How do you grip a surface rich in carboxylates? Acidic side chains are comfortable in water, and a binder that buries them has to replace the hydrogen bonds they lose. That is the problem posed by Msr8528, a Mesorhizobium protein, where an acidic stretch runs from a helix into a loop beside some hydrophobic residues.

The target sequence: METIMKAIVTKSFIGRRDDRAESETFAVGSEIDGELAESAVNQKNAEFAGKKQGGKGRKSDLSKLSRPDLEKLAAEQEIDVPEAATDADIVALLEAGK

The starting antibody Fv: VH: EVQLVESGGGLVQPGGSLRLSCAASGFTFSSKFMHWVRQAPGKGLEWVASISLSSGDAYYADSVKGRFTISADTSKNTAYLQMNSLRAEDTAVYYCARRERLPGGYNIYWGQGTLVTVSS VL: DIQMTQSPSSLSASVGDRVTITCRASQSLLFNVAWYQQKPGKAPKLLIYSADKLASGVPSRFSGSRSGTDFTLTISSLQPEDFATYYCQQNLGPLWTFGQGTKVEIK

The two are predicted to dock like this:
Amino acid sequence: METIMKAIVTKSFIGRRDDRAESETFAVGSEIDGELAESAVNQKNAEFAGKKQGGKGRKSDLSKLSRPDLEKLAAEQEIDVPEAATDADIVALLEAGK
Amino acid sequence: EVQLVESGGGLVQPGGSLRLSCAASGFTFSSKFMHWVRQAPGKGLEWVASISLSSGDAYYADSVKGRFTISADTSKNTAYLQMNSLRAEDTAVYYCARRERLPGGYNIYWGQGTLVTVSS
Amino acid sequence: DIQMTQSPSSLSASVGDRVTITCRASQSLLFNVAWYQQKPGKAPKLLIYSADKLASGVPSRFSGSRSGTDFTLTISSLQPEDFATYYCQQNLGPLWTFGQGTKVEIK
Repeated sequence: METIMKAIVTKSFIGRRDDRAESETFAVGSEIDGELAESAVNQKNAEFAGKKQGGKGRKSDLSKLSRPDLEKLAAEQEIDVPEAATDADIVALLEAGK
Repeated sequence: EVQLVESGGGLVQPGGSLRLSCAASGFTFSSKFMHWVRQAPGKGLEWVASISLSSGDAYYADSVKGRFTISADTSKNTAYLQMNSLRAEDTAVYYCARRERLPGGYNIYWGQGTLVTVSS
Repeated sequence: DIQMTQSPSSLSASVGDRVTITCRASQSLLFNVAWYQQKPGKAPKLLIYSADKLASGVPSRFSGSRSGTDFTLTISSLQPEDFATYYCQQNLGPLWTFGQGTKVEIK
């Protein structure tokens, strides 16, 4: 069984998914796979989410992310973050929404 | 004007297949996901599947995992639900839904639904 | 798996009554809950988002509240057009969960 290669974008870049004709901008925190993921990692715009198959990618240590990065990830998952939420609250929401 | 329109429902025998479409228009690309939700006759709402419109990652309810496949073609602003190995308990109205950010909040838009009947 | 336990499953009330419907989440959602109204043959209509925010065009007699993992939809003075089934929904990310619904019938 081939290992599924997923990566997390660490620097925004313009690229194209393997199954699409159009280019698009990939934001920090986006998950990508296939040849796009390999290219982005080689160009230092992403990091592999682990080298193992399936739903077990690299576990991001969400507790180490800055508040703006946590808010960006929550927005990408359509998770509402109340004004009074702590960073730990946001981490818990992100983990629960998996 | 924001609009979602489902199509592809119909009558099919158990073990058969159908492909549903959800065409979206009027969205400003603020939505991160497209969702399918179904409602069996006289029953409540049941989430079925979601797809990330940016990554293509798919999520499924346990009741449909392995039988249904969600996909999207963002160039056509359309999501799809391929339903295989259909069972009588899959009989339902199938809705698509999307969240869109608006000034001062957001809305969750729903289509009109398309009926799938699985019967011998 | 996040579960939403909605009660009651049905209720009867008179025009003008205060109606309260509750929903309990199996884990913390903070404010990631919506409420919908659905009439026969129609798609669900969003009433409340973010637990306590009124959706555009929804009458002010509808309100939502949160206490921990308990969520409440209130209709302050029931109107004839409020006969419908109501659903709570957790929308924390892409995996949605609905409560089983509450049918509101006029007495």

All structures here are computed, and every change in binding reflects a model's assessment of the interface rather than a measurement. H: and L: mark the binder's heavy and light chains, each numbered sequentially; residues without a prefix belong to the target. Each variant is built on, and compared with, the baseline, the best design so far.

Before L:N32R goes on an order sheet, should we expect it to hurt binding? Prediction: yes, badly. In CDR-L1, L:N32 rests against D80 and hydrogen-bonds to its backbone. With arginine, the model cannot place the binder reliably. A positive charge looks attractive near aspartate, but a long side chain may not fit where a short amide reaches the backbone.

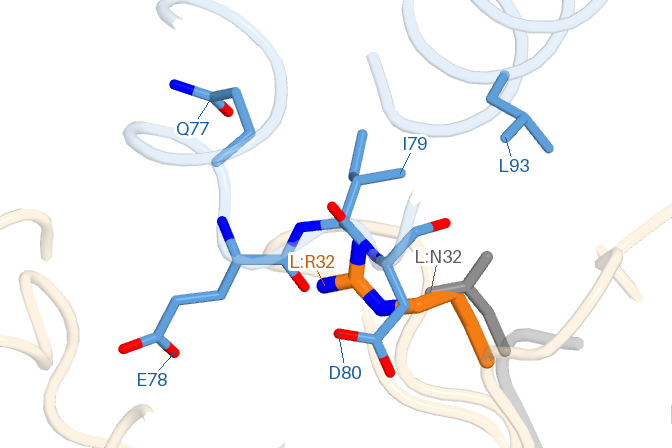
L:N32R overlaid on the earlier pose near I79 and D80, with the old side chain gray, the new one orange and target residues blue. These views use one predicted model apiece and draw its polar contacts as dashes; the description keeps to bonds found in a majority of the models.

Is binding worse or better with H:F29P and L:F31Y? Prediction: better. Position H:29, in CDR-H1, makes no lasting contact either way, and the CDR-L1 ring at L:31 lies against P82 both before and after. Aromatic rings suit proline's flat face, but these unchanged contacts don't explain the gain. Both replacements join the baseline.

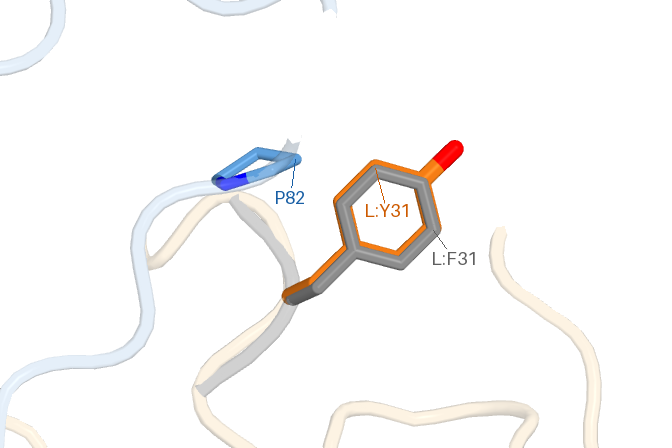
L:F31Y beside P82, with the old binder overlaid on the new pose.

Are H:Y106M and L:P94I together a gain or a loss? Prediction: a large loss. H:Y106, in CDR-H3, sits against D80 and hydrogen-bonds to it, while L:P94, in CDR-L3, only grazes Q77 and G97. The variant has no dependable pose. Methionine cannot supply that hydrogen bond, though losing proline's rigidity could also matter.

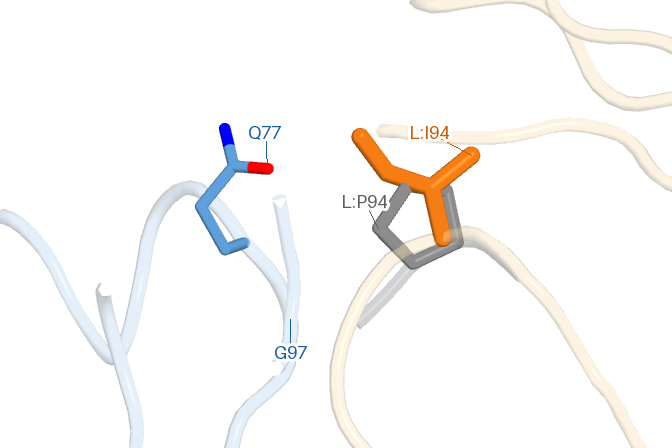
L:P94I near Q77 and G97, overlaid on the earlier pose.

Is the variant with H:R99Y and H:Y106L worth pursuing? Prediction: no, it binds far worse. H:R99, also in CDR-H3, lies along E78 and forms a salt bridge with D80. These replacements remove both its charge and the hydroxyl of H:Y106, and no convincing complex emerges. D80 probably needs polar partners, though the two effects can't be separated.

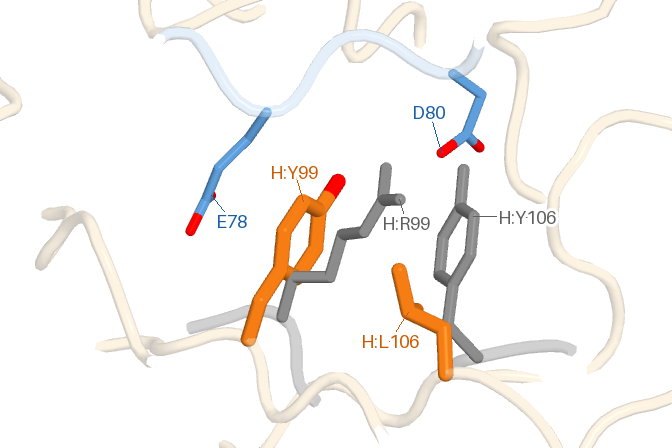
H:R99Y and H:Y106L with E78 and D80.

Does H:S54Y weaken or strengthen the association? Prediction: it weakens it. The CDR-H2 serine just brushes E76. Tyrosine finds no stable contact, and H:K32 in CDR-H1 loses its packing and salt bridge with E76. The bulky ring may disturb that neighboring interaction.

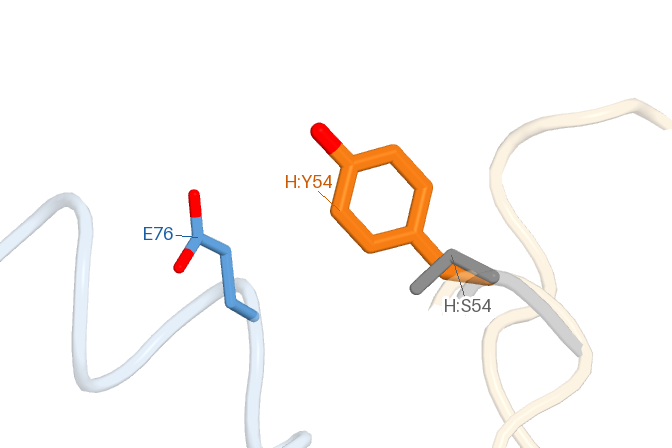
H:S54Y near E76.

Are L:L30G and L:N32L likely to strengthen binding? Prediction: no, they weaken it sharply. In CDR-L1, L:L30 covers P82, D89 and L93. Glycine removes that side chain, leucine at L:32 cannot hydrogen-bond to the D80 backbone as the amide did, and the pose becomes uncertain. The earlier arginine result casts suspicion on L:32.

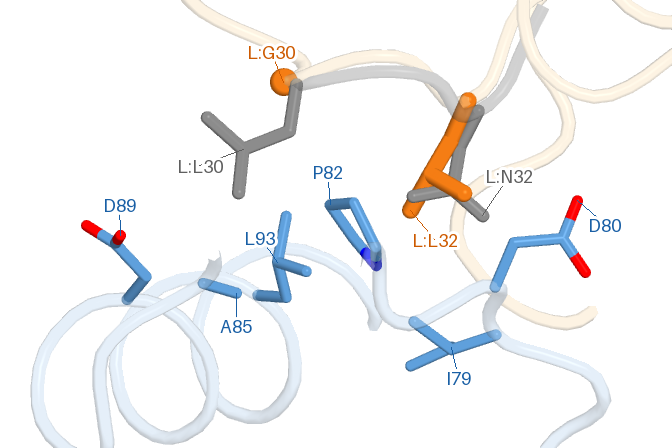
L:L30G and L:N32L overlaid on the earlier pose near D80, P82, D89 and L93.

Would ordering H:G56R cost us any binding? Prediction: no, it's essentially neutral. Neither glycine nor arginine at this CDR-H2 position keeps a contact with the target, so the added charge apparently has nothing to pair with. The baseline keeps glycine.

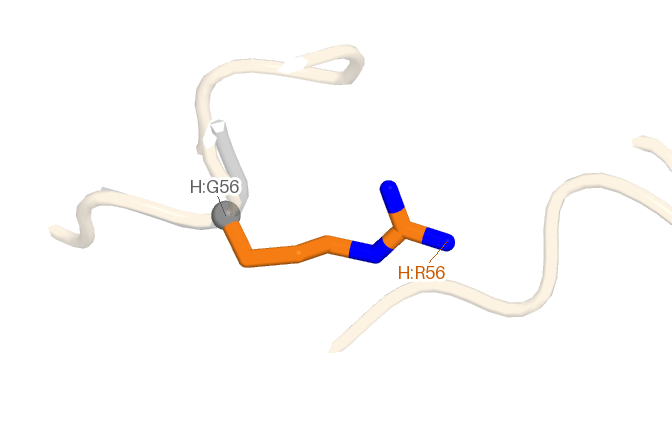
H:G56R, with no target residue close enough to draw.

Do H:S31N and L:L30R make binding worse or better? Prediction: worse. H:S31, in CDR-H1, skims E78, and asparagine loses that touch. L:R30 stays against P82 and L93 and adds a salt bridge to D89, while new heavy-chain contacts appear at T10, K51 and Q53. However, H:K32 loses its salt bridge to E76. Extra contacts evidently don't guarantee a better interface.

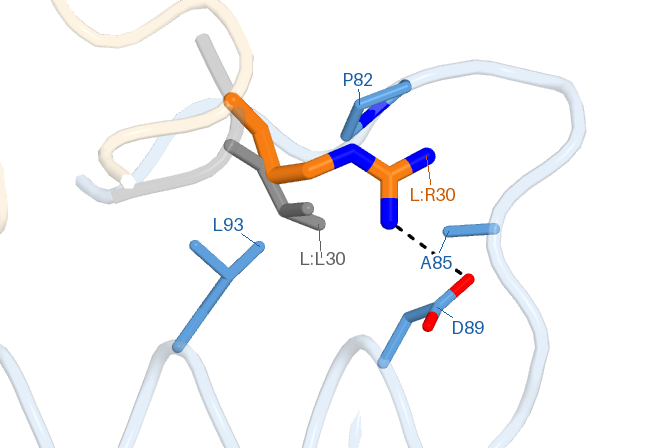
L:L30R among P82, A85, D89 and L93.

Is H:F33S a gain or a loss? Prediction: a large loss. This CDR-H1 ring presses against Q77 and E78, and with serine the model finds no trustworthy arrangement. Even polar residues have nonpolar stretches to pack against, and serine is probably too small to cover them.

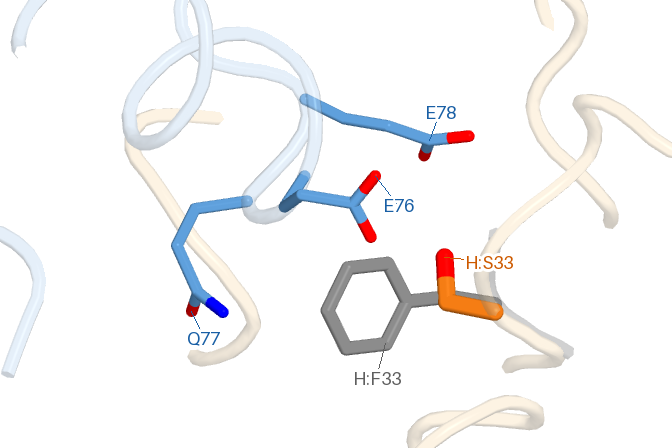
H:F33S overlaid on the earlier pose near E76, Q77 and E78.

Is pairing H:Y106R with L:L92T worth pursuing? Prediction: no, it binds worse. Arginine turns the hydrogen bond to D80 into a salt bridge, which is reasonable chemistry. But L:L92, in CDR-L3, nestles among I79, L93, A96 and G97, and threonine reaches only L93. The H:K32 salt bridge and the L:Y31 contact with P82 also disappear. Lost hydrophobic coverage is a plausible cause, though not an isolated one.

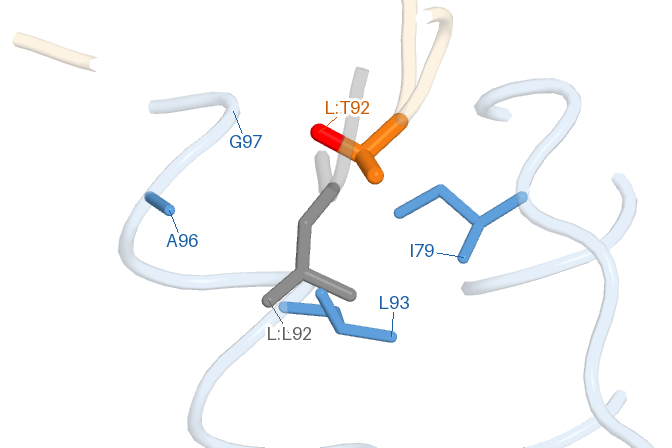
L:L92T with I79, L93, A96 and G97.

Do H:K32H and L:S50K weaken or strengthen the association? Prediction: neither, to any clear degree. Histidine keeps lysine's packing on E76 and E78 and the backbone hydrogen bond to E78, but drops the salt bridge. In CDR-L2, L:K50 leans on D80 where serine hydrogen-bonded to it, and the pose shifts. Neither lost bond seems indispensable in this combination, and the baseline stays put.

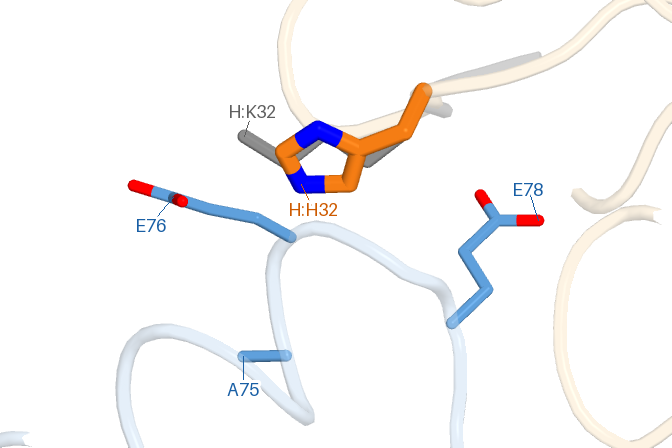
H:K32H near A75, E76 and E78, with the old binder overlaid on the new pose.

Are L:Y31F and L:G93P likely to strengthen binding? Prediction: no, it drops steeply. The restored phenylalanine still meets P82. In CDR-L3, L:G93 lightly touches Q77, E78 and I79; proline settles against the first two, but neighboring L:L92 loses A96 and G97. Proline may constrain the loop unfavorably, although the reversal at L:31 could contribute.

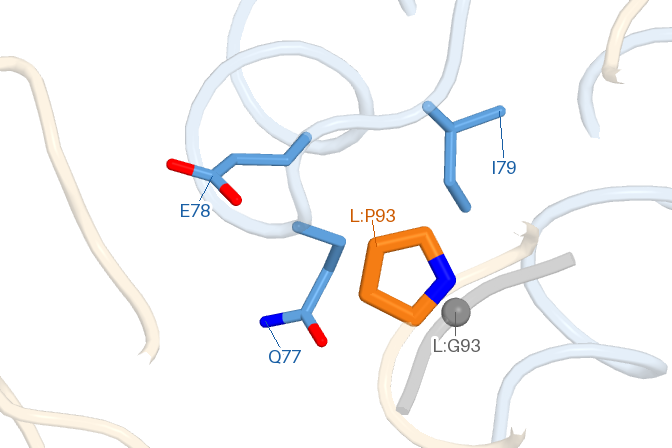
L:G93P beside Q77, E78 and I79.

If we order L:L95R, should we expect binding to suffer? Prediction: no, it actually improves. This CDR-L3 leucine grazes G97, and arginine just as faintly touches K98. Such marginal contacts don't explain the gain. L:R95 enters the baseline.

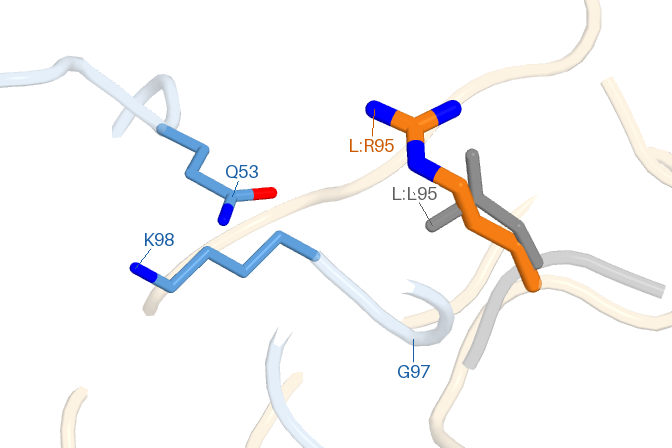
L:L95R near Q53, G97 and K98.

Is binding worse or better with H:R101K and L:L30G? Prediction: better. Position H:101, in CDR-H3, has no persistent contact with either side chain. L:G30 gives up leucine's packing and only skims L93, while H:A58 in CDR-H2 gains a backbone-to-backbone hydrogen bond with Q53, at a separate target patch. Neither replacement can take sole credit, and both are kept. Glycine's acceptability here further implicates L:N32L in the earlier loss.

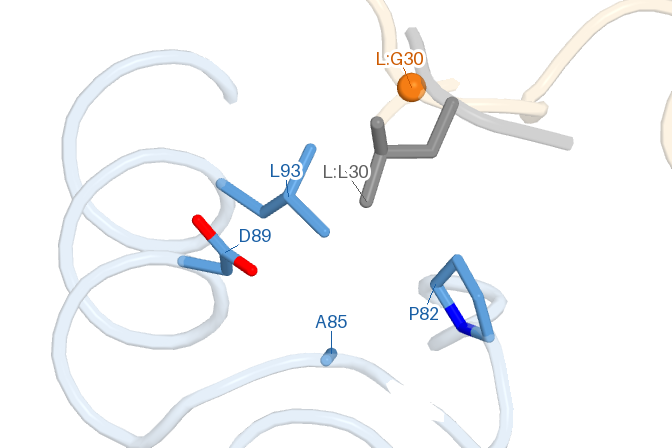
L:L30G with P82, A85, D89 and L93.

Do L:N32P and L:L92K amount to a gain or a loss? Prediction: a large loss. Proline removes the amide that bonds to the D80 backbone, and lysine brings a charge to the hydrophobic patch around I79 and L93. Either could explain why the model no longer settles on a pose.

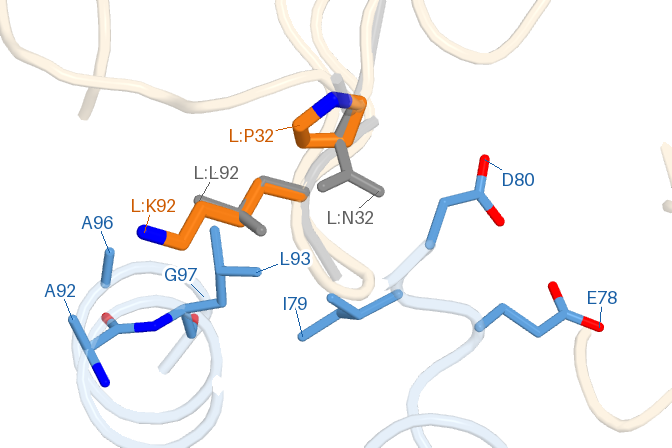
L:N32P and L:L92K overlaid on the earlier pose near I79, D80, L93 and A96.

Is L:G93L worth pursuing? Prediction: no, it binds worse. Glycine brushes Q77, I79 and G97. Leucine packs against G97, and L:S50 gains packing on D80, but L:L92 loses A96, and H:A58 and H:S71 lose their packing on G50 and A49. As with proline, a larger residue here seems to unseat the neighboring leucine.

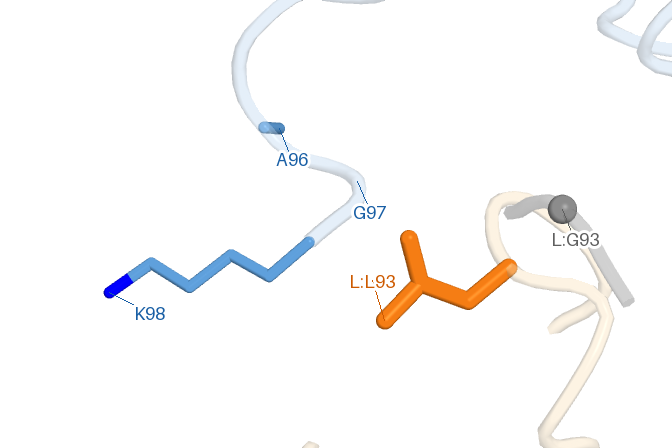
L:G93L near A96, G97 and K98, with the old binder overlaid on the new pose.

Do L:L92G and L:P94S weaken or strengthen the association? Prediction: they weaken it greatly. Glycine abandons the hydrophobic patch and only skims Q77 and E78, while serine keeps proline's faint touch on Q77. The pose shifts: L:N32 gains I79 and L:G93 bonds to the Q77 backbone, but H:R19 loses a salt bridge to E47, and H:S55 and H:G56 lose hydrogen bonds to K51. This again suggests that L:L92 is an anchor, though it never changes alone.

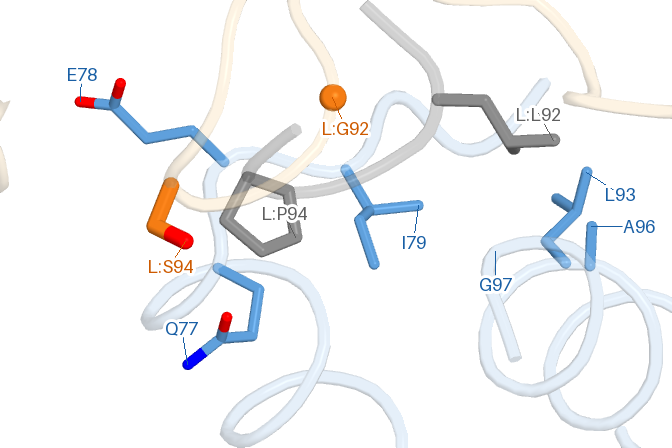
L:L92G and L:P94S with Q77, E78, I79, L93, A96 and G97.

Are L:S50N and L:R95W likely to strengthen binding? Prediction: no, it falls sharply. Asparagine touches D80 without serine's hydrogen bond. Tryptophan, replacing an arginine with no lasting contact, lies against K98 and bonds to the G97 backbone. Meanwhile H:Y106 loses its packing on D80, and H:A58 its bond to Q53. The new contacts may come at the expense of the wider fit.

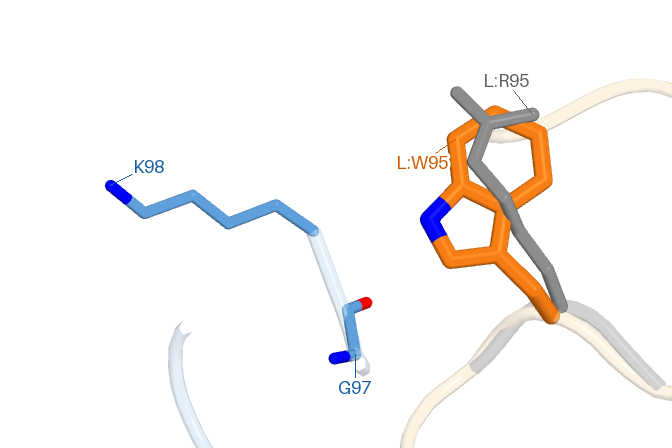
L:R95W near G97 and K98, with the old binder overlaid on the new pose.

The best design overall carries H:F29P, H:R101K, L:L30G, L:F31Y and L:L95R. It is predicted to bind far better than the start, with moderate confidence in the modelled interface.

Its sequence: VH: EVQLVESGGGLVQPGGSLRLSCAASGFTPSSKFMHWVRQAPGKGLEWVASISLSSGDAYYADSVKGRFTISADTSKNTAYLQMNSLRAEDTAVYYCARREKLPGGYNIYWGQGTLVTVSS VL: DIQMTQSPSSLSASVGDRVTITCRASQSLGYNVAWYQQKPGKAPKLLIYSADKLASGVPSRFSGSRSGTDFTLTISSLQPEDFATYYCQQNLGPRWTFGQGTKVEIK

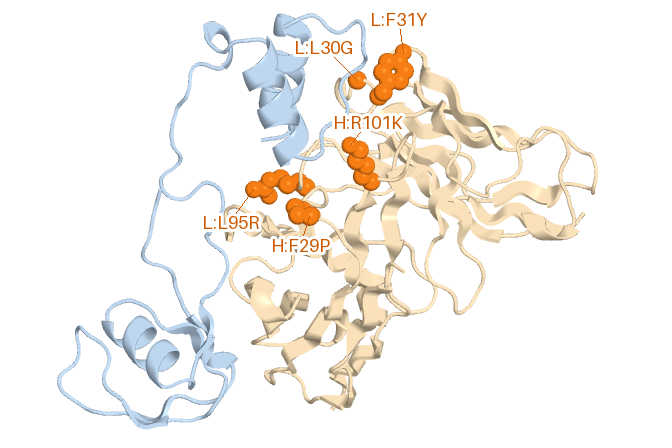
The final complex, with the target pale blue, the binder pale orange and side chains changed from the start as orange spheres.

For this target, the predictions favor surrounding D80 with polar partners: a positive charge at H:99, hydroxyls at H:106 and L:50, and a short amide at L:32 for its backbone. They favor aromatic rings at H:33 against Q77 and E78 and at L:31 against P82, plus leucine at L:92 for I79, L93, A96 and G97, with glycine beside it at L:93. H:K32 pairs with E76, though its charge appears negotiable.

The final model also uses a second patch, largely untested by direct replacements. CDR-H2 and framework residue H:I70 make backbone hydrogen bonds with G50, K51 and Q53, and H:R19 pairs with E47. The favorable replacements all lie at the margins of the interface or outside it, so their benefit may be indirect. The predictions argue against stripping D80 of its partners, shrinking H:F33 or L:L92, crowding H:54 or L:93, and adding positive charge simply because an acid is nearby.